The binder covers a mostly helical face of a bacterial AraC family transcriptional regulator. This surface mixes nonpolar and aromatic side chains with charged ones, and includes a loop with exposed backbone. The binder is an 83-residue miniprotein with two helices and a long acidic tail at its N-terminus.

Target sequence: MANARMKLFLRYIHDHYTEHISLADIAKSANVSESETLRCFKLCMQMTPYRYLLELRLERAAKLLRETDEPVTNIADMVGFSQVSYFGKCFKTKTGYSPKEYRE

Starting binder sequence: DELEELEEEDEDDSDDEKDDDKDDSQARIKILRSLMFFFFSFMHDAEEKNKDNGASEEVKEAIEFADSLYDILMSLNMKASRQ

Backbone model:
């Protein structure tokens, strides 16, 4: 049951990560409460829904940085960050490199 | 937003390298999560690219395999996190 709900949550996140999404949106995807959603993520993944979303956005940004010539500001927007400075901070924390450095 | 309120929980994570047993257990949990992330991402991406009758038998088999691995990894991760 928790595993089946978790797949619905993750599918929603993967379908919509480029847009603004809320905990309520994720919970609604499996017809459960926000509290149940948080409990499922803790039980099954030991991370928050926000952390999962952040990791997904950064992973997709890393691919775009290597596979395209898109400006860093465009990539941040393409993967769902509203602020380029926050994107740069999170990307460096995850990879050890700024987006510019990561691209070379 | 409500998701931004949750990021505090993640900020304190992952700095514990003091104890070999604890460090080993946490490393295993992180590996399991990374593998779950990878296989779910693979399955979802493959499904998206092949939504309509575009998936070959090989792609369909790979999707089913990734889905099965995700379920196994989830089960292992839930057991590991109880410790």
């Amino acid at each position: 049951m928790a595993n089946a709900r978790m797949k619905l949550f993750l599918r929603y996140i993967h379908d919509h990560y480029t847009e603004h999404i809320s905990l309520a949106d994720i919970a609604k995807s499996a017809n459960v409460s926000e509290s149940e959603t948080l409990r499922c993520f803790k039980l099954c993944m030991q991370m928050t829904p926000y952390r999962y979303l952040l990791e997904l956005r950064l992973e997709r940004a890393a691919k775009l940085l290597r596979e395209t010539d898109e400006p860093v500001t465009n990539i941040a927007d393409m993967v769902g960050f509203s602020q380029v400075s926050y994107f740069g901070k999170c990307f460096k924390t995850k990879t050890g490199y700024s987006p510019k450095e990561y691209r070379e | 937003d409500e998701l931004e309120e949750l990021e505090e929980e993640d900020e304190d994570d992952s700095d514990d390298e003091k104890d070999d047993d604890k460090d080993d257990s946490q490393a295993r949990i992180k590996i399991l999560r990374s593998l779950m992330f990878f296989f779910f991402s693979f399955m979802h991406d493959a499904e998206e690219k092949n939504k309509d009758n575009g998936a070959s038998e090989e792609v369909k088999e790979a999707i089913e395999f990734a889905d099965s691995l995700y379920d196994i990894l989830m089960s292992l991760n839930m057991k590991a996190s109880r410790q």

All structures and binding effects described here come from computation and are not experimental observations.

At the start, the binder's first helix lays Phe37 against target Tyr52 and Leu56, and Phe40 against target Lys7, Leu10, Arg11 and His14. The second helix runs from target Lys7 to the region of Cys44 and Gln46. Mutations are always in the binder, and each design is compared with the parent sequence, the best found up to that point.

## Design 1

Phe37 to Asn, Glu47 to Gln and Asp67 to Lys are together predicted to destabilize the complex severely. No reliable pose emerges, so new contacts cannot be assigned. In the parent, Phe37 covers target Tyr52, Glu55, Leu56 and Glu59, while Glu47 and Asp67 form salt bridges with target Arg11 and Lys7. Putting a small polar group on that patch and removing both ion pairs may be too much at once.

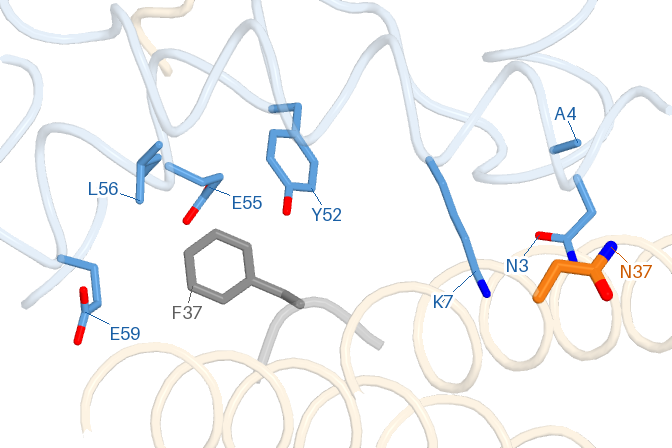
Phe37 to Asn, overlaid on the parent pose near target Tyr52, Glu55, Leu56 and Glu59, with the old side chain gray, the new one orange and target residues blue. These views use one predicted model apiece and draw its polar contacts as dashes; only those that persist from model to model count as bonds in the text.

## Design 2

With Phe37 to Leu, Glu48 to Asn and Asn77 to Glu, predicted affinity is lower. Leu37 keeps most of the ring's contacts, and Asn48 removes a like charge near target Asp15. Glu77, however, gives up hydrogen bonds to target Gln46 and the Cys44 backbone and rests against target Met45. A carboxylate on a nonpolar side chain is a plausible cause of the loss.

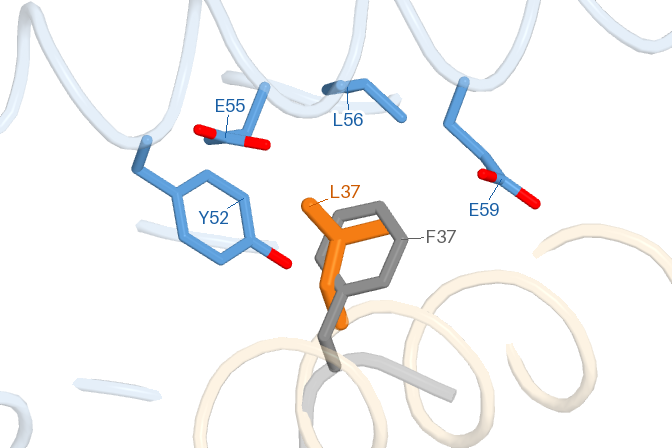
Phe37 to Leu beside target Tyr52, Glu55, Leu56 and Glu59.

## Design 3

Asp10 to Glu, Asp45 to Ser and Asp67 to Gly leave predicted affinity about the same. Glu10 reaches target Thr48, while the salt bridges to target Arg60 and Lys7 disappear. These ion pairs seem to contribute little, as is common where water competes for the charges.

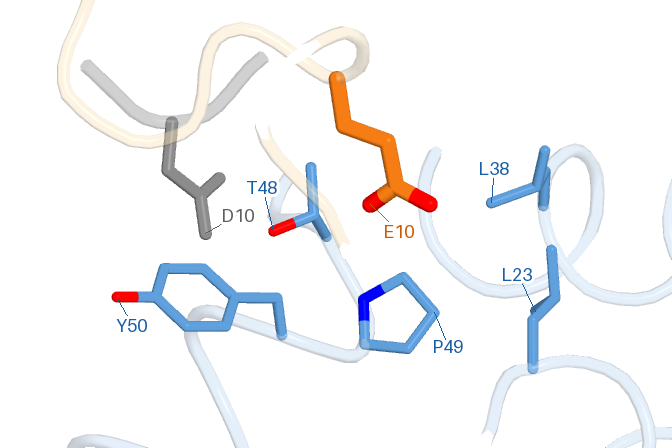
Asp10 to Glu near target Thr48, Pro49 and Tyr50, with the old binder overlaid on the new pose.

## Design 4

The combination of Glu2 to Asp, Leu3 to Tyr and Arg33 to Leu is predicted to be harmless. The tail releases target Ile21, Ser22 and Ile26. Position 33 loses its hydrogen bonds to the backbone of target Met45 and Gln46, but in a shifted pose the leucine lies against target Met47, Tyr52 and Glu55. New packing may offset the lost bonds.

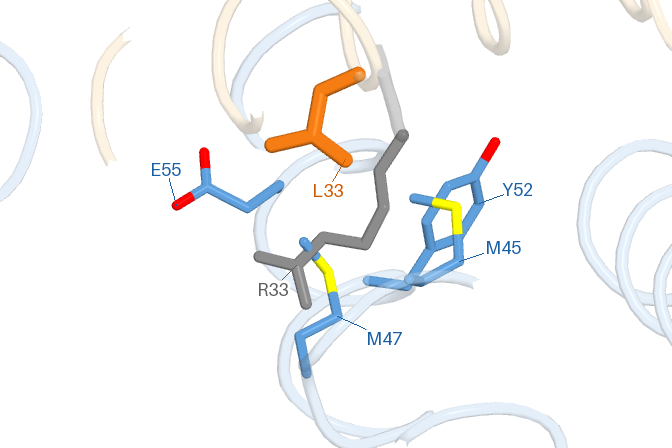
Arg33 to Leu among target Met45, Met47, Tyr52 and Glu55, with the old binder overlaid on the new pose.

## Design 5

The modelled interface improves with Glu47 to Arg and Tyr70 to Phe. The contacts do not readily explain this: Arg47 replaces a salt bridge to target Arg11 with a nearby like charge, and Phe70 touches target Lys7 and Leu10 just as tyrosine does. Shedding a hydroxyl may make the ring easier to bury. Both mutations enter the parent sequence.

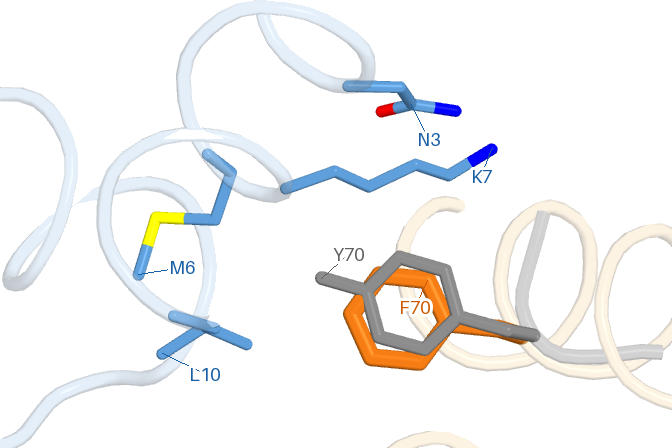
Tyr70 to Phe beside target Asn3, Met6, Lys7 and Leu10.

## Design 6

Glu17 to Phe, Phe37 to Leu and Phe38 to Lys make little difference to predicted binding. The pose shifts, with Leu37 covering the same four target residues as the ring, which suggests that aromaticity is unnecessary here. Lys38 pairs with target Glu59 and Phe17 touches target Thr93, without net benefit.

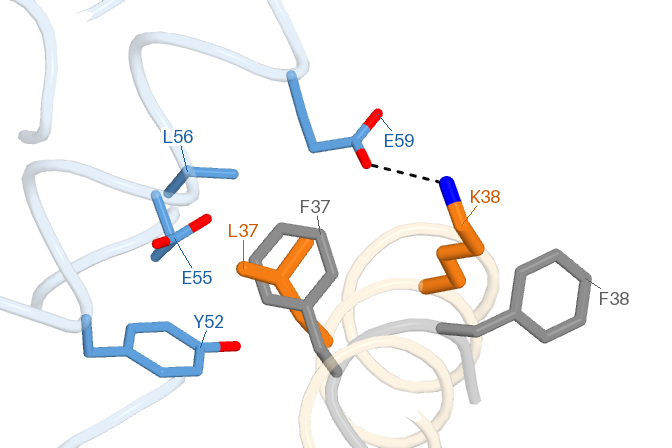
Phe37 to Leu and Phe38 to Lys near target Tyr52, Glu55, Leu56 and Glu59.

## Design 7

Ala27 to Lys and Lys60 to Asn are predicted to be neutral. Neither position makes a lasting contact with the target before or after mutation, which fits the unchanged outcome.

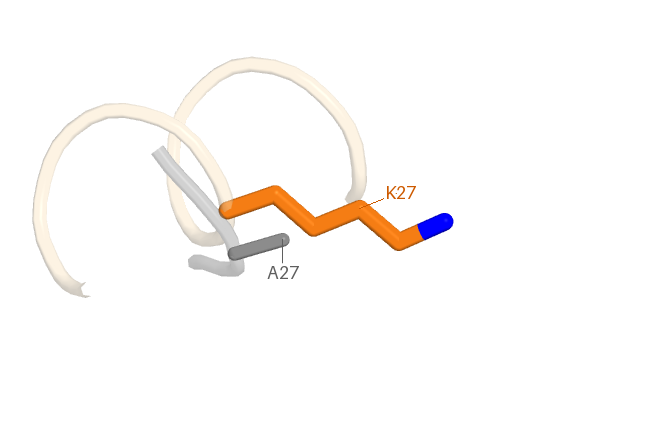
Ala27 to Lys, with no target residue close enough to be drawn.

## Design 8

A design carrying Glu2 to Asn, Leu3 to Ile and Phe40 to Leu is expected to be a much weaker binder. The tail loses a hydrogen bond to target His20 and its packing on target Phe81 and Tyr86, although its contacts vary even between models of the parent. Leu40 keeps target Leu10 and His14 but misses Lys7 and Arg11. Poorer filling of this central site is the likelier cause.

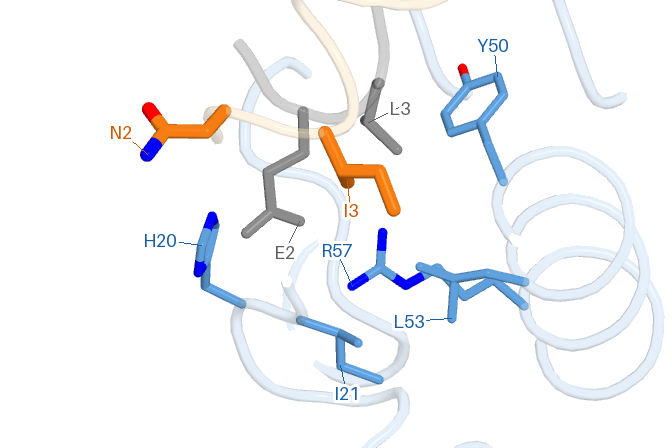
Leu3 to Ile and Glu2 to Asn near target His20, Ile21, Tyr50 and Leu53, with the old binder overlaid on the new pose.

## Design 9

Glu7 to Asp, Asp13 to Glu and Arg33 to Glu are predicted to be harmful as a set. The conservative tail changes add a contact with target Tyr50 and drop a marginal one with Thr48. Glu33 touches target Met47 but loses the packing on Met45 and the hydrogen bond to the Gln46 backbone. A carboxylate cannot donate to backbone carbonyls and, unlike leucine, probably offers little nonpolar surface in return.

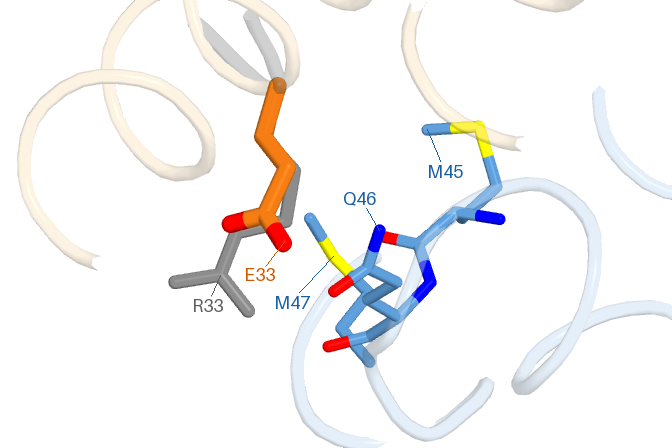
Arg33 to Glu beside target Met45, Gln46 and Met47.

## Design 10

After Asp10 to Thr and His44 to Val, the modelled interface deteriorates. Position 10 has only a glancing contact with target Thr48 to lose. Val44 still meets target His14 but cannot make the histidine's hydrogen bond to target Asp15, so that bond probably matters.

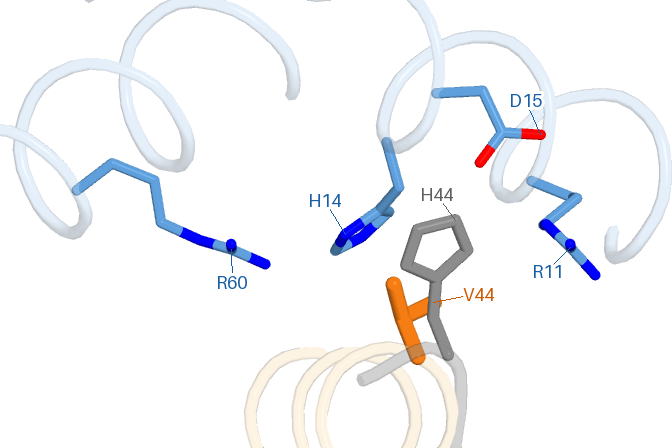
His44 to Val near target Arg11, His14, Asp15 and Arg60.

## Design 11

Predicted affinity holds steady with Glu2 to Asp, Arg33 to Gln and Asp67 to Gly. Gln33 hydrogen-bonds to the backbone of target Met45 and Gln46, suggesting that a neutral donor can stand in for arginine. Asp2 stays against target His20 without its hydrogen bond, and losing the salt bridge from position 67 to target Lys7 is again tolerated.

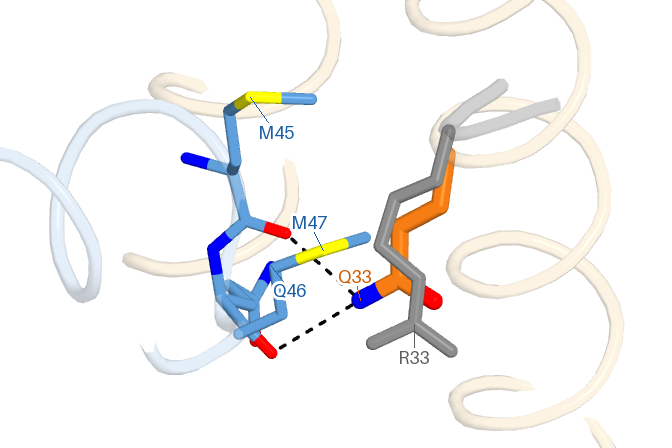
Arg33 to Gln beside target Met45, Gln46 and Met47.

## Design 12

Glu9 to Gln, Phe37 to Leu and Phe40 to Met give a complex predicted to be about as stable as the parent. Gln9 leaves target Tyr50, and Leu37 holds target Tyr52, Glu55 and Leu56. Met40 loses target Lys7 but retains Leu10, Arg11 and His14. Its long, flexible chain may follow this surface better than branched leucine does.

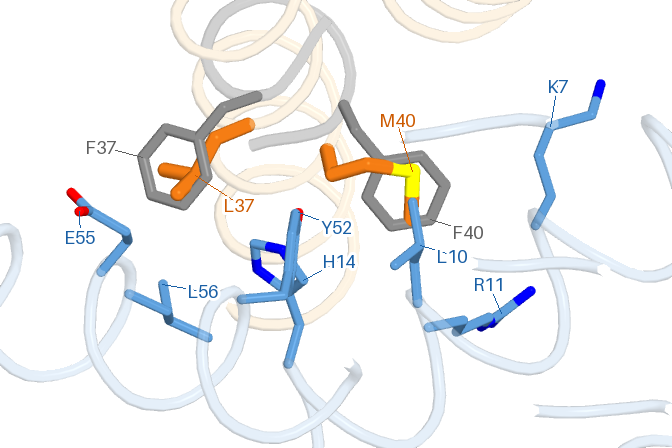
Phe40 to Met and Phe37 to Leu near target Leu10, Arg11, His14, Tyr52 and Leu56.

## Design 13

Predicted affinity falls sharply with Phe40 to Leu and Ser41 to Leu. Leu40 keeps target Leu10 and picks up Tyr52, but loses Lys7, Arg11 and His14. Leu41 brings a nonpolar group against target Glu59. Two large losses now share Leu40 and a missing contact with target Arg11, which casts suspicion on this mutation, though neither design isolates it.

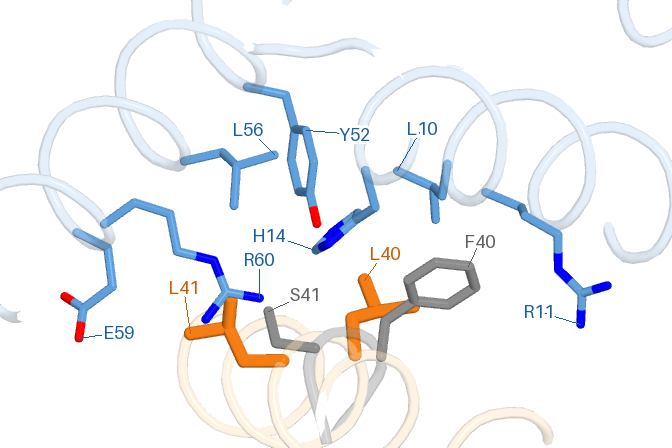
Phe40 to Leu and Ser41 to Leu among target Leu10, Arg11, His14, Tyr52 and Glu59.

## Design 14

Glu7 to Val, Phe40 to Trp and Asp45 to Ser are predicted to destabilize the complex. Val7 gives up only a marginal contact, and Ser45 removes the salt bridge to target Arg60, a loss tolerated in design 3. Trp40 touches the same four target residues as phenylalanine, but the pose shifts, so the larger ring may be too bulky.

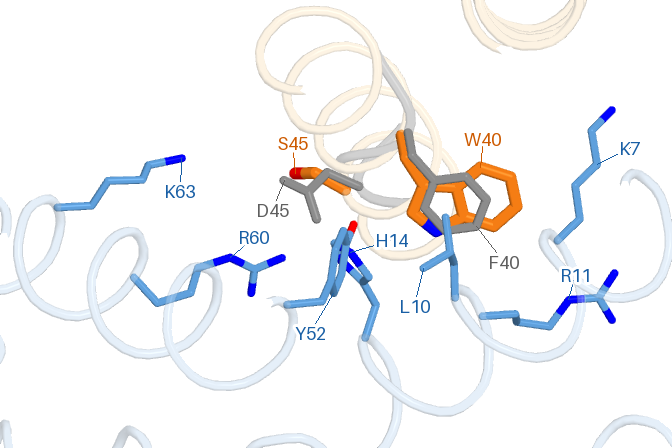
Phe40 to Trp and Asp45 to Ser near target Lys7, Leu10, Arg11, His14 and Arg60.

## Design 15

Asp15 to Arg, Glu17 to Phe and Asn77 to Leu yield what is expected to be a stronger binder. Neither tail position holds a contact before or after. Leu77 trades a hydrogen bond to the target Cys44 backbone for packing against target Met45 and Gln46. Nonpolar contact here is the most visible explanation, although the tail's reduced negative charge could contribute. All three mutations join the parent sequence.

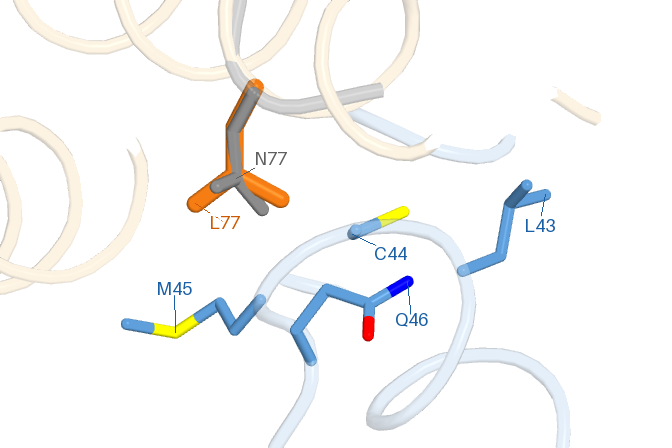
Asn77 to Leu beside target Leu43, Cys44, Met45 and Gln46.

## Design 16

Phe37 to Leu, Phe40 to Met and Ser81 to Ile are predicted to stabilize the complex. In a shifted pose, Leu37 adds target His14 to the ring's contacts, and Met40 holds target Leu10, Arg11 and His14. Ile81 keeps the serine's contact with target Gln46 and extends onto Met45. The first two mutations brought no gain in design 12, which points toward Ile81, though the background differs. All three are carried forward.

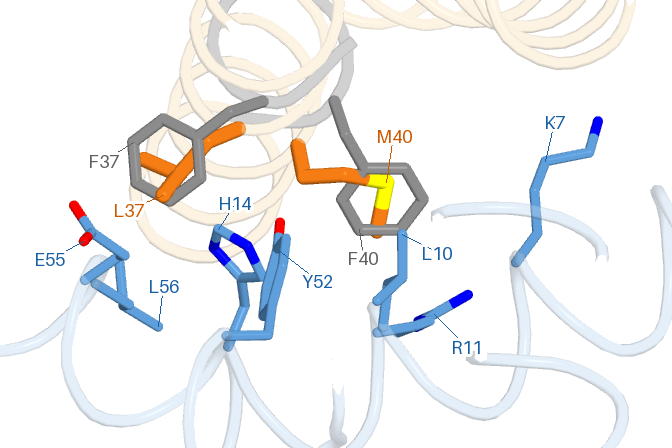
Phe37 to Leu and Phe40 to Met near target Leu10, Arg11, His14, Tyr52 and Leu56.

## Design 17

With Glu9 to Ala and Arg33 to Ala, the binder is expected to be weaker. Ala9 lets go of target Thr48, and the pose shifts. Ala33 loses the hydrogen bonds to the backbone of target Met45 and Gln46 and only grazes Met47. It is probably too short to compensate by packing, as leucine seems to do.

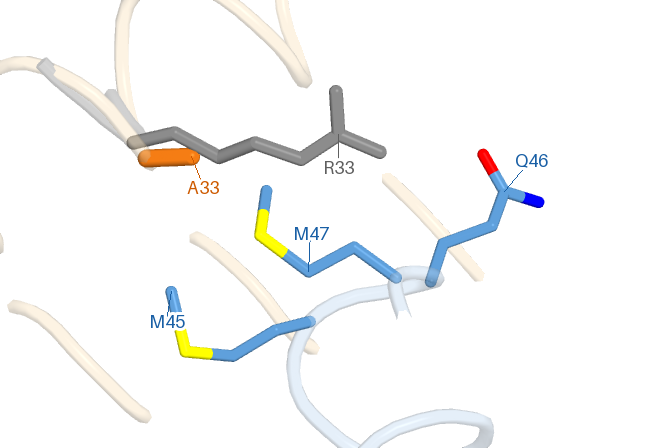
Arg33 to Ala beside target Met45, Gln46 and Met47.

## Design 18

The modelled interface is essentially as good after Glu7 to Ala, Asp12 to Glu and Asp16 to Pro. Of these tail positions, only Glu7 has even a slight contact to lose, with target Tyr50. Binder Asp10 gains a hydrogen bond to target Thr48, to no evident advantage.

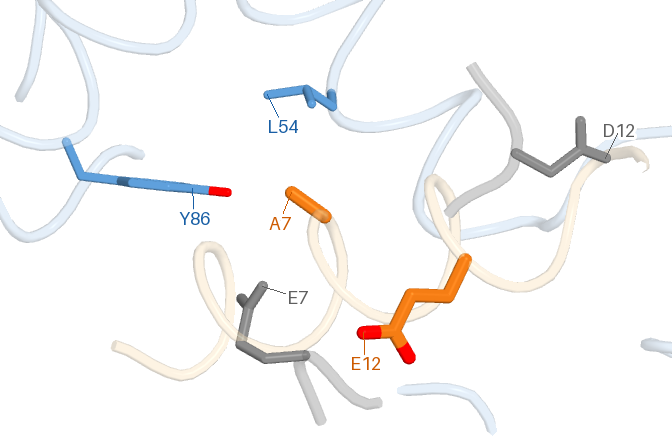
Glu7 to Ala and Asp12 to Glu with target Leu54 and Tyr86, the old binder overlaid on the new pose.

## Design 19

Leu3 to His and Glu5 to Gly are predicted to be harmless. The pose shifts, position 3 leaves target Tyr50 and Leu53, and position 5 loses a faint contact with target His20. The tail again appears to be a poor anchor.

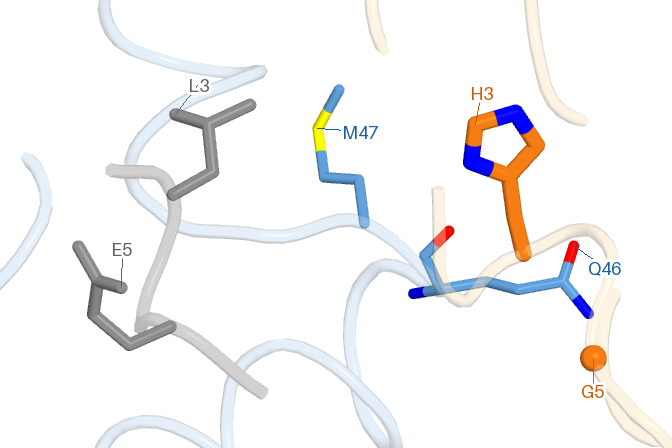
Leu3 to His and Glu5 to Gly with target Gln46 and Met47, the old binder overlaid on the new pose.

## What the target asks of a binder

Design 16 is the best overall, with a confidently modelled interface and a predicted affinity far above that of the starting binder. It carries Arg15, Phe17, Leu37, Met40, Arg47, Phe70, Leu77 and Ile81.

Final binder sequence: DELEELEEEDEDDSRDFKDDDKDDSQARIKILRSLMLFFMSFMHDAREKNKDNGASEEVKEAIEFADSLFDILMSLLMKAIRQ

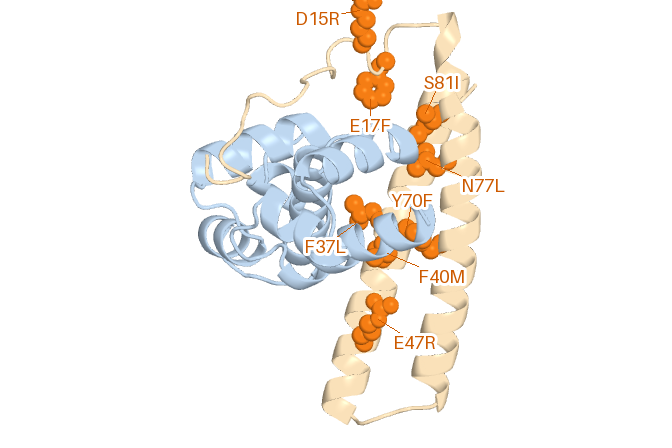
The whole final complex, with the target pale blue, the binder pale orange and side chains that differ from the start shown as orange spheres.

The predictions favor nonpolar packing by both helices, though mutations were tested in groups and individual roles remain inferences. Binder position 40 suits Phe or Met across target Leu10, Arg11 and His14. Position 37 suits Phe or Leu over target Tyr52 and Leu56, and Phe70 fits against target Lys7 and Leu10. Leu77 and Ile81 are favored around target Met45 and Gln46.

Among polar contacts, the models favor keeping binder His44 bonded to target Asp15. Position 33 accepts Arg or Gln as a donor to the target backbone, or Leu as a packing substitute. The salt bridges from positions 45, 47 and 67 appear individually dispensable, and the tail tolerates many changes.

The choices to avoid, all found in designs predicted to bind more weakly, are Leu or Trp at binder position 40, Glu or Ala at 33, Val at 44, Glu at 77, and Asn at 37 combined with the loss of salt bridges.